A binder for this site on MraZ, a bacterial transcriptional regulator, faces a mixed chemical problem. Helices and strands present aromatic and aliphatic side chains beside amides, arginines and glutamates, so one surface must cover nonpolar patches while leaving polar groups with partners. The binder here is a nanobody. Nothing below was made or assayed: structures, rankings and effects on binding are all predictions.

Target sequence: MFGGTYHHNLDAKGRLNIPAQLRKMISAQANNQLWITRGLKDGCLFVYPNDNWLRKMEELNALPRTEENRNAIRIFSAESFPVEIDSQGRIIVPAQFQKQANLSKEVVIAGVMDKIELWNPSAYEKFLGDNSDNYQELVKQL

Starting nanobody: EVQLVESGGGVVQPGGSLRLSCVASRITVSELFPAWYRQTPGNQRDWLATITIIGGTMYADSVKGRFTVSRDNAKNTVYLQMNSLRPEDTALYYCRDLIDNYWGQGTLVTVSS

Numbering is sequential along each chain, with no antibody scheme applied. Every edit is to the nanobody, and each mutant is built on and compared with the running best, initially the starting design.

## Mutant 1: positions 58 and 59

With methionine 58 to histidine and tyrosine 59 to asparagine, both in CDR2, the mutant ranks far lower. Met58 lies against the target's Gln33, Trp35, Asn50 and Pro82, while the Tyr59 backbone hydrogen-bonds to target Gln33. The mutant has no reliable pose. A rigid, polar ring may suit this patch poorly, but either edit could be responsible.

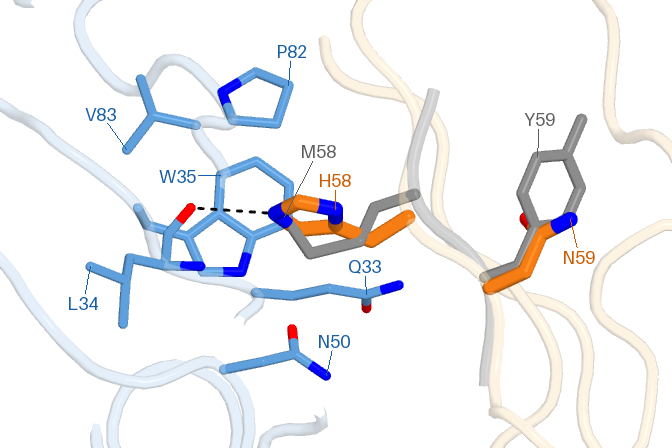
Methionine 58 to histidine and tyrosine 59 to asparagine near target Gln33, Trp35 and Pro82, with old side chains gray, new ones orange and target residues blue. Each close-up shows one of several predicted models, with close polar atoms joined by dashes; the text goes by what most predictions agree on, which may be fewer bonds.

## Mutant 2: positions 33 and 98

Phenylalanine 33 to methionine in CDR1 and leucine 98 to methionine in CDR3 give a mutant that ranks higher and becomes the running best. Met33 keeps the ring's contacts with target Trp35, Trp53 and Ser77. Met98 retains the packing on target Trp53 and the backbone hydrogen bond to Asn61, and also reaches target Met57. That added nonpolar contact may help, though neither edit is tested alone.

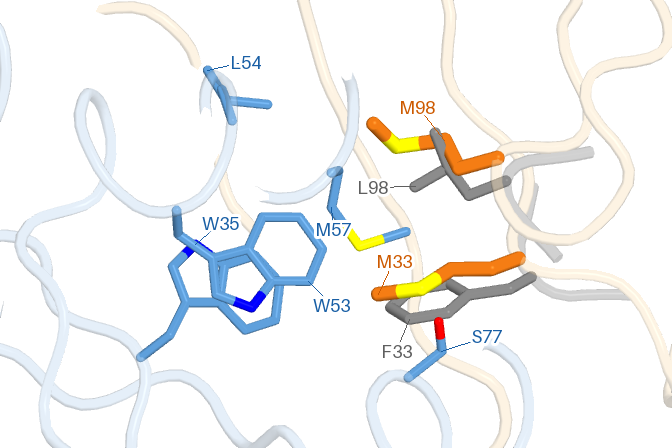
Phenylalanine 33 to methionine and leucine 98 to methionine, with target Trp35, Trp53, Met57 and Ser77.

## Mutant 3: positions 58 and 100

Changing methionine 58 to tryptophan and aspartate 100 to tryptophan ranks far lower. No dependable complex is predicted. The indole at 58 may crowd the patch around target Trp35, while the one at 100, in CDR3, removes the charge that paired with target Arg65 and Arg70.

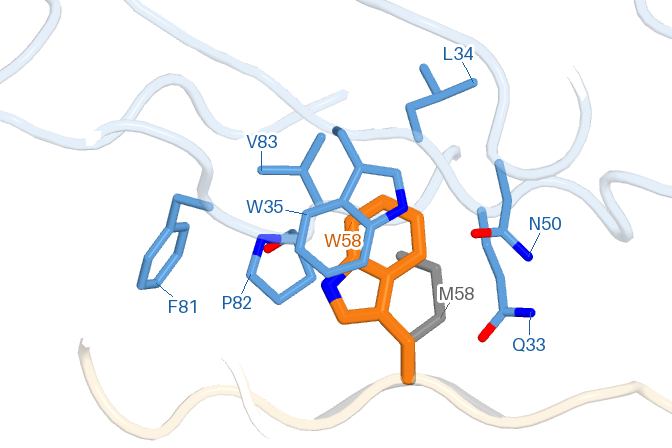
Methionine 58 to tryptophan, overlaid on the earlier design's pose, near target Gln33, Trp35 and Pro82.

## Mutant 4: position 98

The single edit methionine 98 to serine ranks far lower, leaving the binding pose uncertain. Serine could still supply a backbone hydrogen bond to target Asn61, but it is too short and polar to cover Trp53 and Met57. This position appears to need hydrophobic bulk.

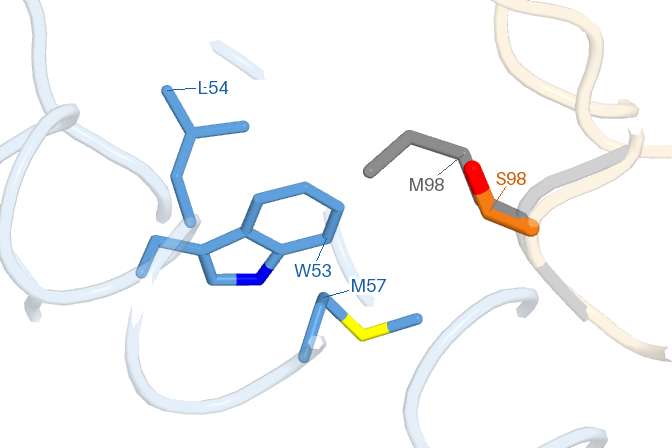
Methionine 98 to serine, overlaid on the earlier design's pose, beside target Trp53, Leu54 and Met57.

## Mutant 5: positions 58 and 101

A mutant combining methionine 58 to glycine with asparagine 101 to phenylalanine ranks lower. Gly58 only grazes target Gln33 and Pro82, although the binder's Thr50 now meets Trp35. In CDR3, Phe101 extends the contact with target Asn61 to Met57 and Ile73, but the Met98 hydrogen bond to Asn61 and the Asp100 salt bridge to Arg65 disappear. The losses seem to outweigh the new packing.

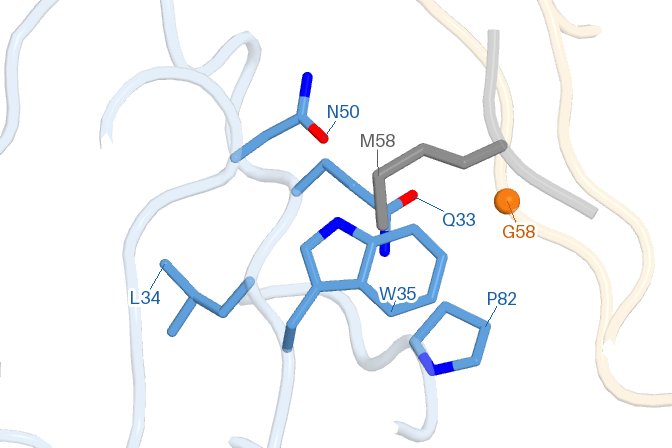
Methionine 58 to glycine, with target Gln33, Trp35, Asn50 and Pro82.

## Mutant 6: position 57

Threonine 57 to phenylalanine, in CDR2, ranks far lower and yields no trustworthy pose. Thr57 only brushes target Pro82, so lost contacts do not explain the result. The ring might disturb the loop itself.

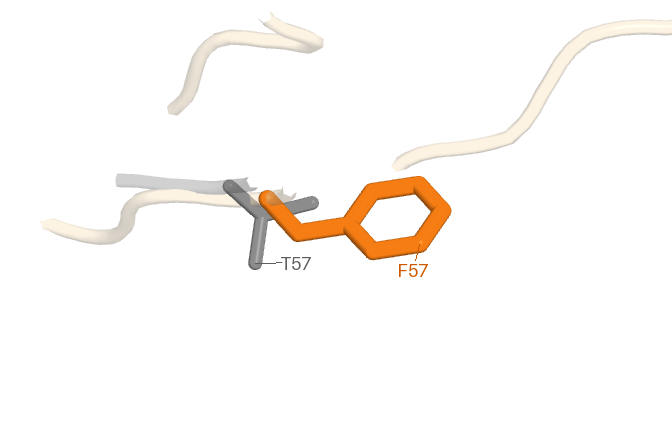
Threonine 57 to phenylalanine, with no target residue near enough to draw.

## Mutant 7: positions 53 and 56

Together, isoleucine 53 to leucine and glycine 56 to isoleucine rank far lower. Both CDR2 residues gain contacts: Leu53 adds target Ser77 to Ala78, and Ile56 rests on target Phe81 and Pro82. However, the binder's Met33 loses Trp35 and Ser77, and its Met58 loses Asn50. Bulk in place of glycine may shift the nanobody away from its established contacts.

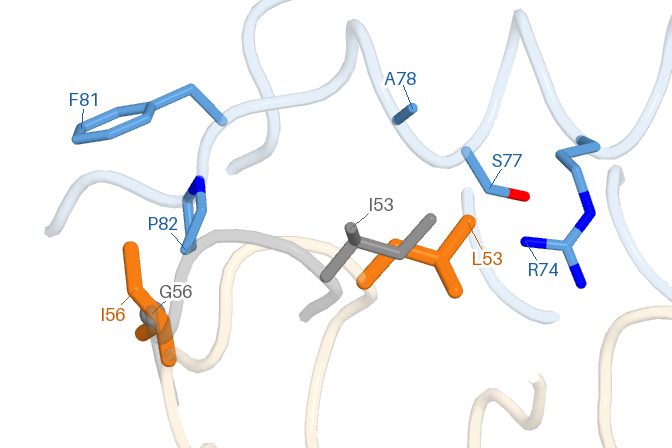
Isoleucine 53 to leucine and glycine 56 to isoleucine, with target Ser77, Ala78, Phe81 and Pro82.

## Mutant 8: position 101

On its own, asparagine 101 to glutamate ranks far lower. Asn101 sits against target Asn61, whereas the mutant cannot be placed with confidence. An acid might seem suited to the nearby target Arg65, and the contacts leave the drop unexplained.

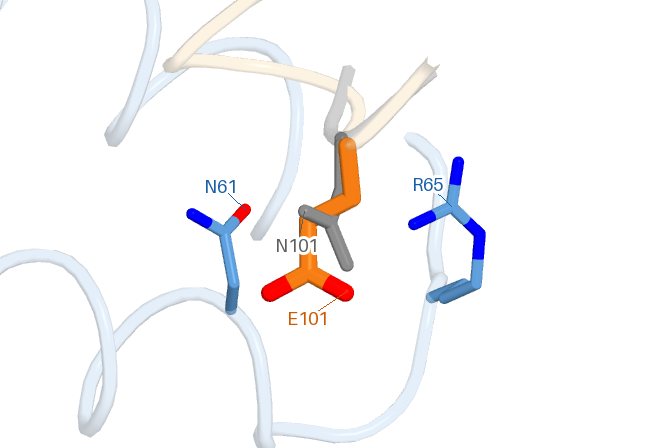
Asparagine 101 to glutamate, near target Asn61 and Arg65.

## Mutant 9: position 54

Isoleucine 54 to glutamine ranks higher, and this CDR2 edit joins the running best. Ile54 packs against target Phe81; Gln54 instead hydrogen-bonds to the backbone of target Ala78. Carbonyls at the end of a helix often lack partners, which may make an amide more useful here than the isoleucine.

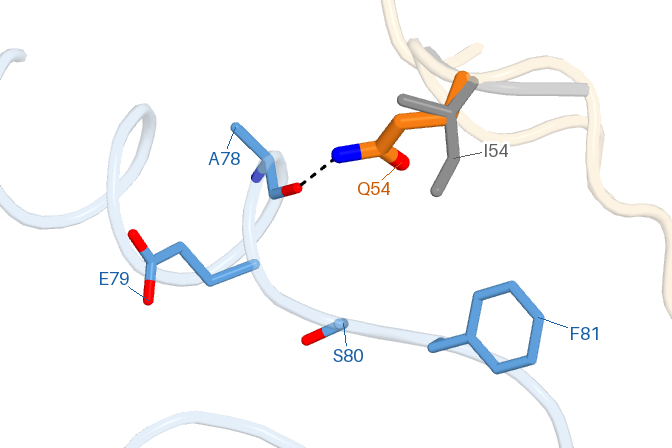
Isoleucine 54 to glutamine, with target Ala78, Glu79, Ser80 and Phe81.

## Mutant 10: positions 31, 50 and 59

The combination of glutamate 31 to glutamine, threonine 50 to arginine and tyrosine 59 to histidine ranks far lower, with no settled pose. Glu31 in CDR1 and Tyr59 make backbone hydrogen bonds to target Arg74 and Gln33 respectively, which new side chains could in principle preserve. Thr50 in CDR2 lightly touches target Trp35, where a long, charged arginine may not fit, but no edit is isolated.

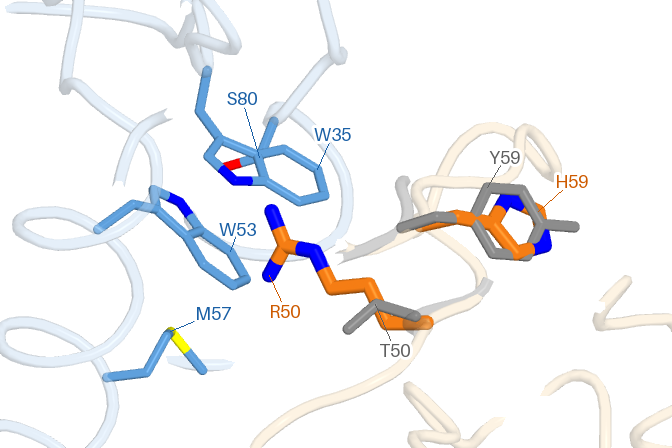
Threonine 50 to arginine and tyrosine 59 to histidine, overlaid on the earlier design's pose, with target Trp35, Trp53, Met57 and Ser80.

## Mutant 11: positions 53, 54 and 98

With isoleucine 53 to proline, glutamine 54 to proline and methionine 98 to phenylalanine, the mutant ranks about level, and the running best stands. Pro53 still meets target Ala78, while Pro54 gives up the hydrogen bond there. Phe98 reproduces methionine's contacts with target Trp53, Met57 and Asn61, consistent with a need for hydrophobic bulk. The binder's Ile99 gains a backbone hydrogen bond to target Arg65 as Asp100 loses its salt bridge to Arg74, so gains and losses may cancel.

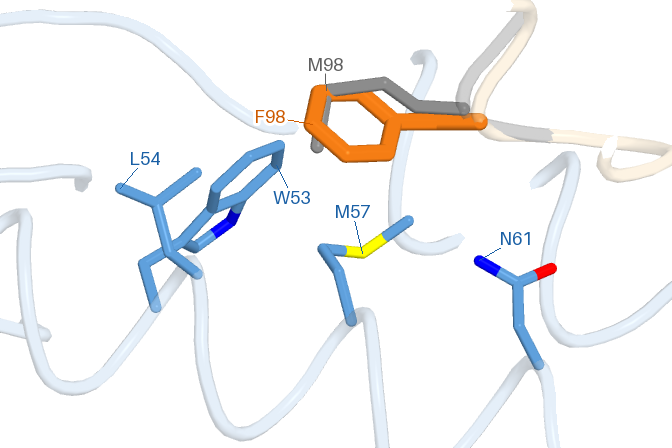
Methionine 98 to phenylalanine, with target Trp53, Met57 and Asn61.

## Mutant 12: positions 96, 100 and 101

Arginine 96 to tyrosine, aspartate 100 to glycine and asparagine 101 to glycine, all in CDR3, produce a mutant that ranks lower. Tyr96 trades a salt bridge with target Glu58 for a hydrogen bond to Asn61. Gly100 offers backbone hydrogen bonds to target Arg65 and Arg70 in place of salt bridges to Arg70 and Arg74, and Gly101 makes only glancing contact. Neutral hydrogen bonds seem an incomplete replacement for charge pairs, and the glycines may also loosen the loop.

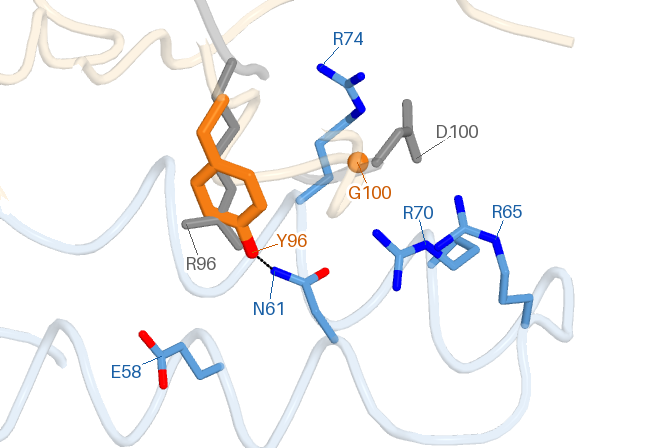
Arginine 96 to tyrosine and aspartate 100 to glycine, with target Glu58, Asn61, Arg65, Arg70 and Arg74.

## Mutant 13: positions 32, 34 and 53

Leucine 32 to methionine, proline 34 to glycine and isoleucine 53 to leucine rank higher as a set, and all are carried forward. The CDR1 positions 32 and 34 have no persistent target contact before or after. Leu53 meets target Ala78 as isoleucine did, and the binder's Met33 loses Trp35, so contacts do not account for the gain. Leu53's presence here does point toward Ile56 as the problem in mutant 7.

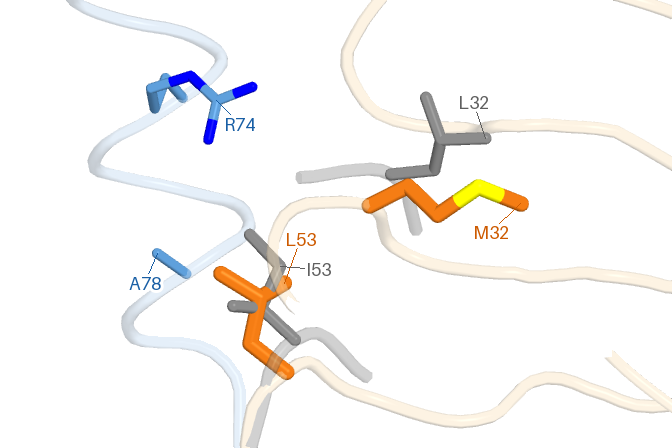
Leucine 32 to methionine and isoleucine 53 to leucine, with target Arg74 and Ala78.

## Mutant 14: positions 33, 56 and 96

The mutant carrying methionine 33 to tyrosine, glycine 56 to methionine and arginine 96 to tyrosine ranks far lower. Tyr33 regains target Trp35, and Met56 reaches target Phe81 and Pro82. Tyr96, however, forfeits the salt bridge to target Glu58, while the binder's Thr50 loses Trp35 and its Asp100 loses Arg65. Enlarging position 56 and removing Arg96 each accompany a drop again, making both plausible causes.

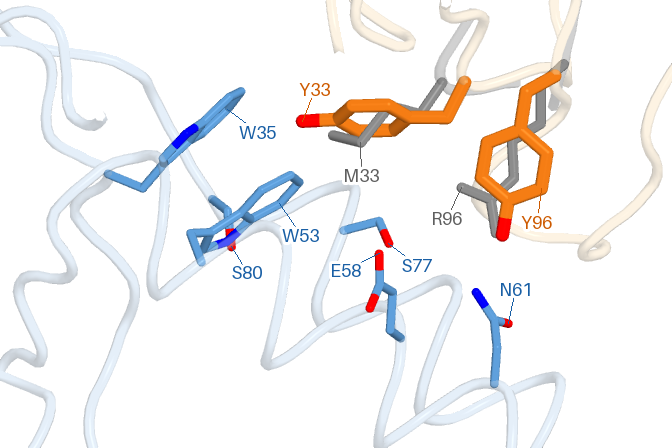
Methionine 33 to tyrosine and arginine 96 to tyrosine, with target Trp35, Trp53, Glu58 and Asn61.

## Mutant 15: positions 52 and 100

Though conservative, threonine 52 to valine and aspartate 100 to glutamate rank lower. Val52 in CDR2 adds target Pro82 to its contact with Trp35. Glu100 keeps the salt bridges to target Arg65 and Arg74 and adds a backbone hydrogen bond to Arg65. Yet the binder's Thr50 loses Trp35 and its Leu53 loses Ala78, suggesting that CDR2 sits less well.

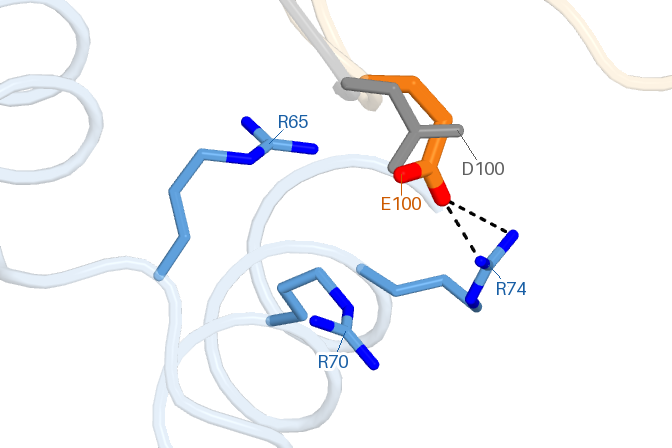
Aspartate 100 to glutamate, with target Arg65, Arg70 and Arg74.

## What the target wants

Mutant 13 is the best overall. It ranks far higher than the start and has a confidently predicted interface, carrying Met32, Met33, Gly34, Leu53, Gln54 and Met98.

Final nanobody: EVQLVESGGGVVQPGGSLRLSCVASRITVSEMMGAWYRQTPGNQRDWLATITLQGGTMYADSVKGRFTVSRDNAKNTVYLQMNSLRPEDTALYYCRDMIDNYWGQGTLVTVSS

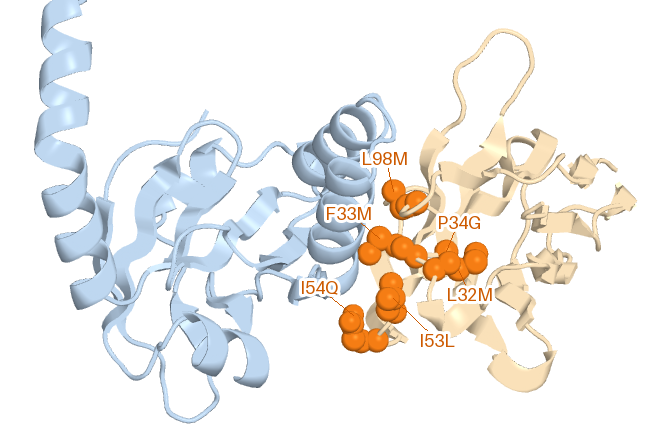
The final complex, with the target pale blue, the nanobody pale orange and side chains that differ from the start as orange spheres.

The predictions favor hydrophobic side chains over the target's nonpolar center. Binder position 98 needs a large one, methionine or perhaps phenylalanine, against Trp53 and Met57. Met33 covers target Trp53 and Ser77, and Met58 spans the patch around Trp35 and Pro82. Framework Trp47, against target Asn50 and Leu54, and Ile99, against Arg74 and Ser77, are retained but never varied.

Around this center, the predictions favor matched polar groups: Arg96 opposite target Glu58, Asp100 among the target's arginines, a neutral Asn101 beside target Asn61, and Gln54 at the backbone of target Ala78.

The clearest edits to avoid are serine at 98, phenylalanine at 57 and glutamate at 101. Replacing Met58, enlarging Gly56 and removing the CDR3 charges are also disfavored, though only tested alongside other edits. New contacts repeatedly fail to raise the ranking when established ones are lost.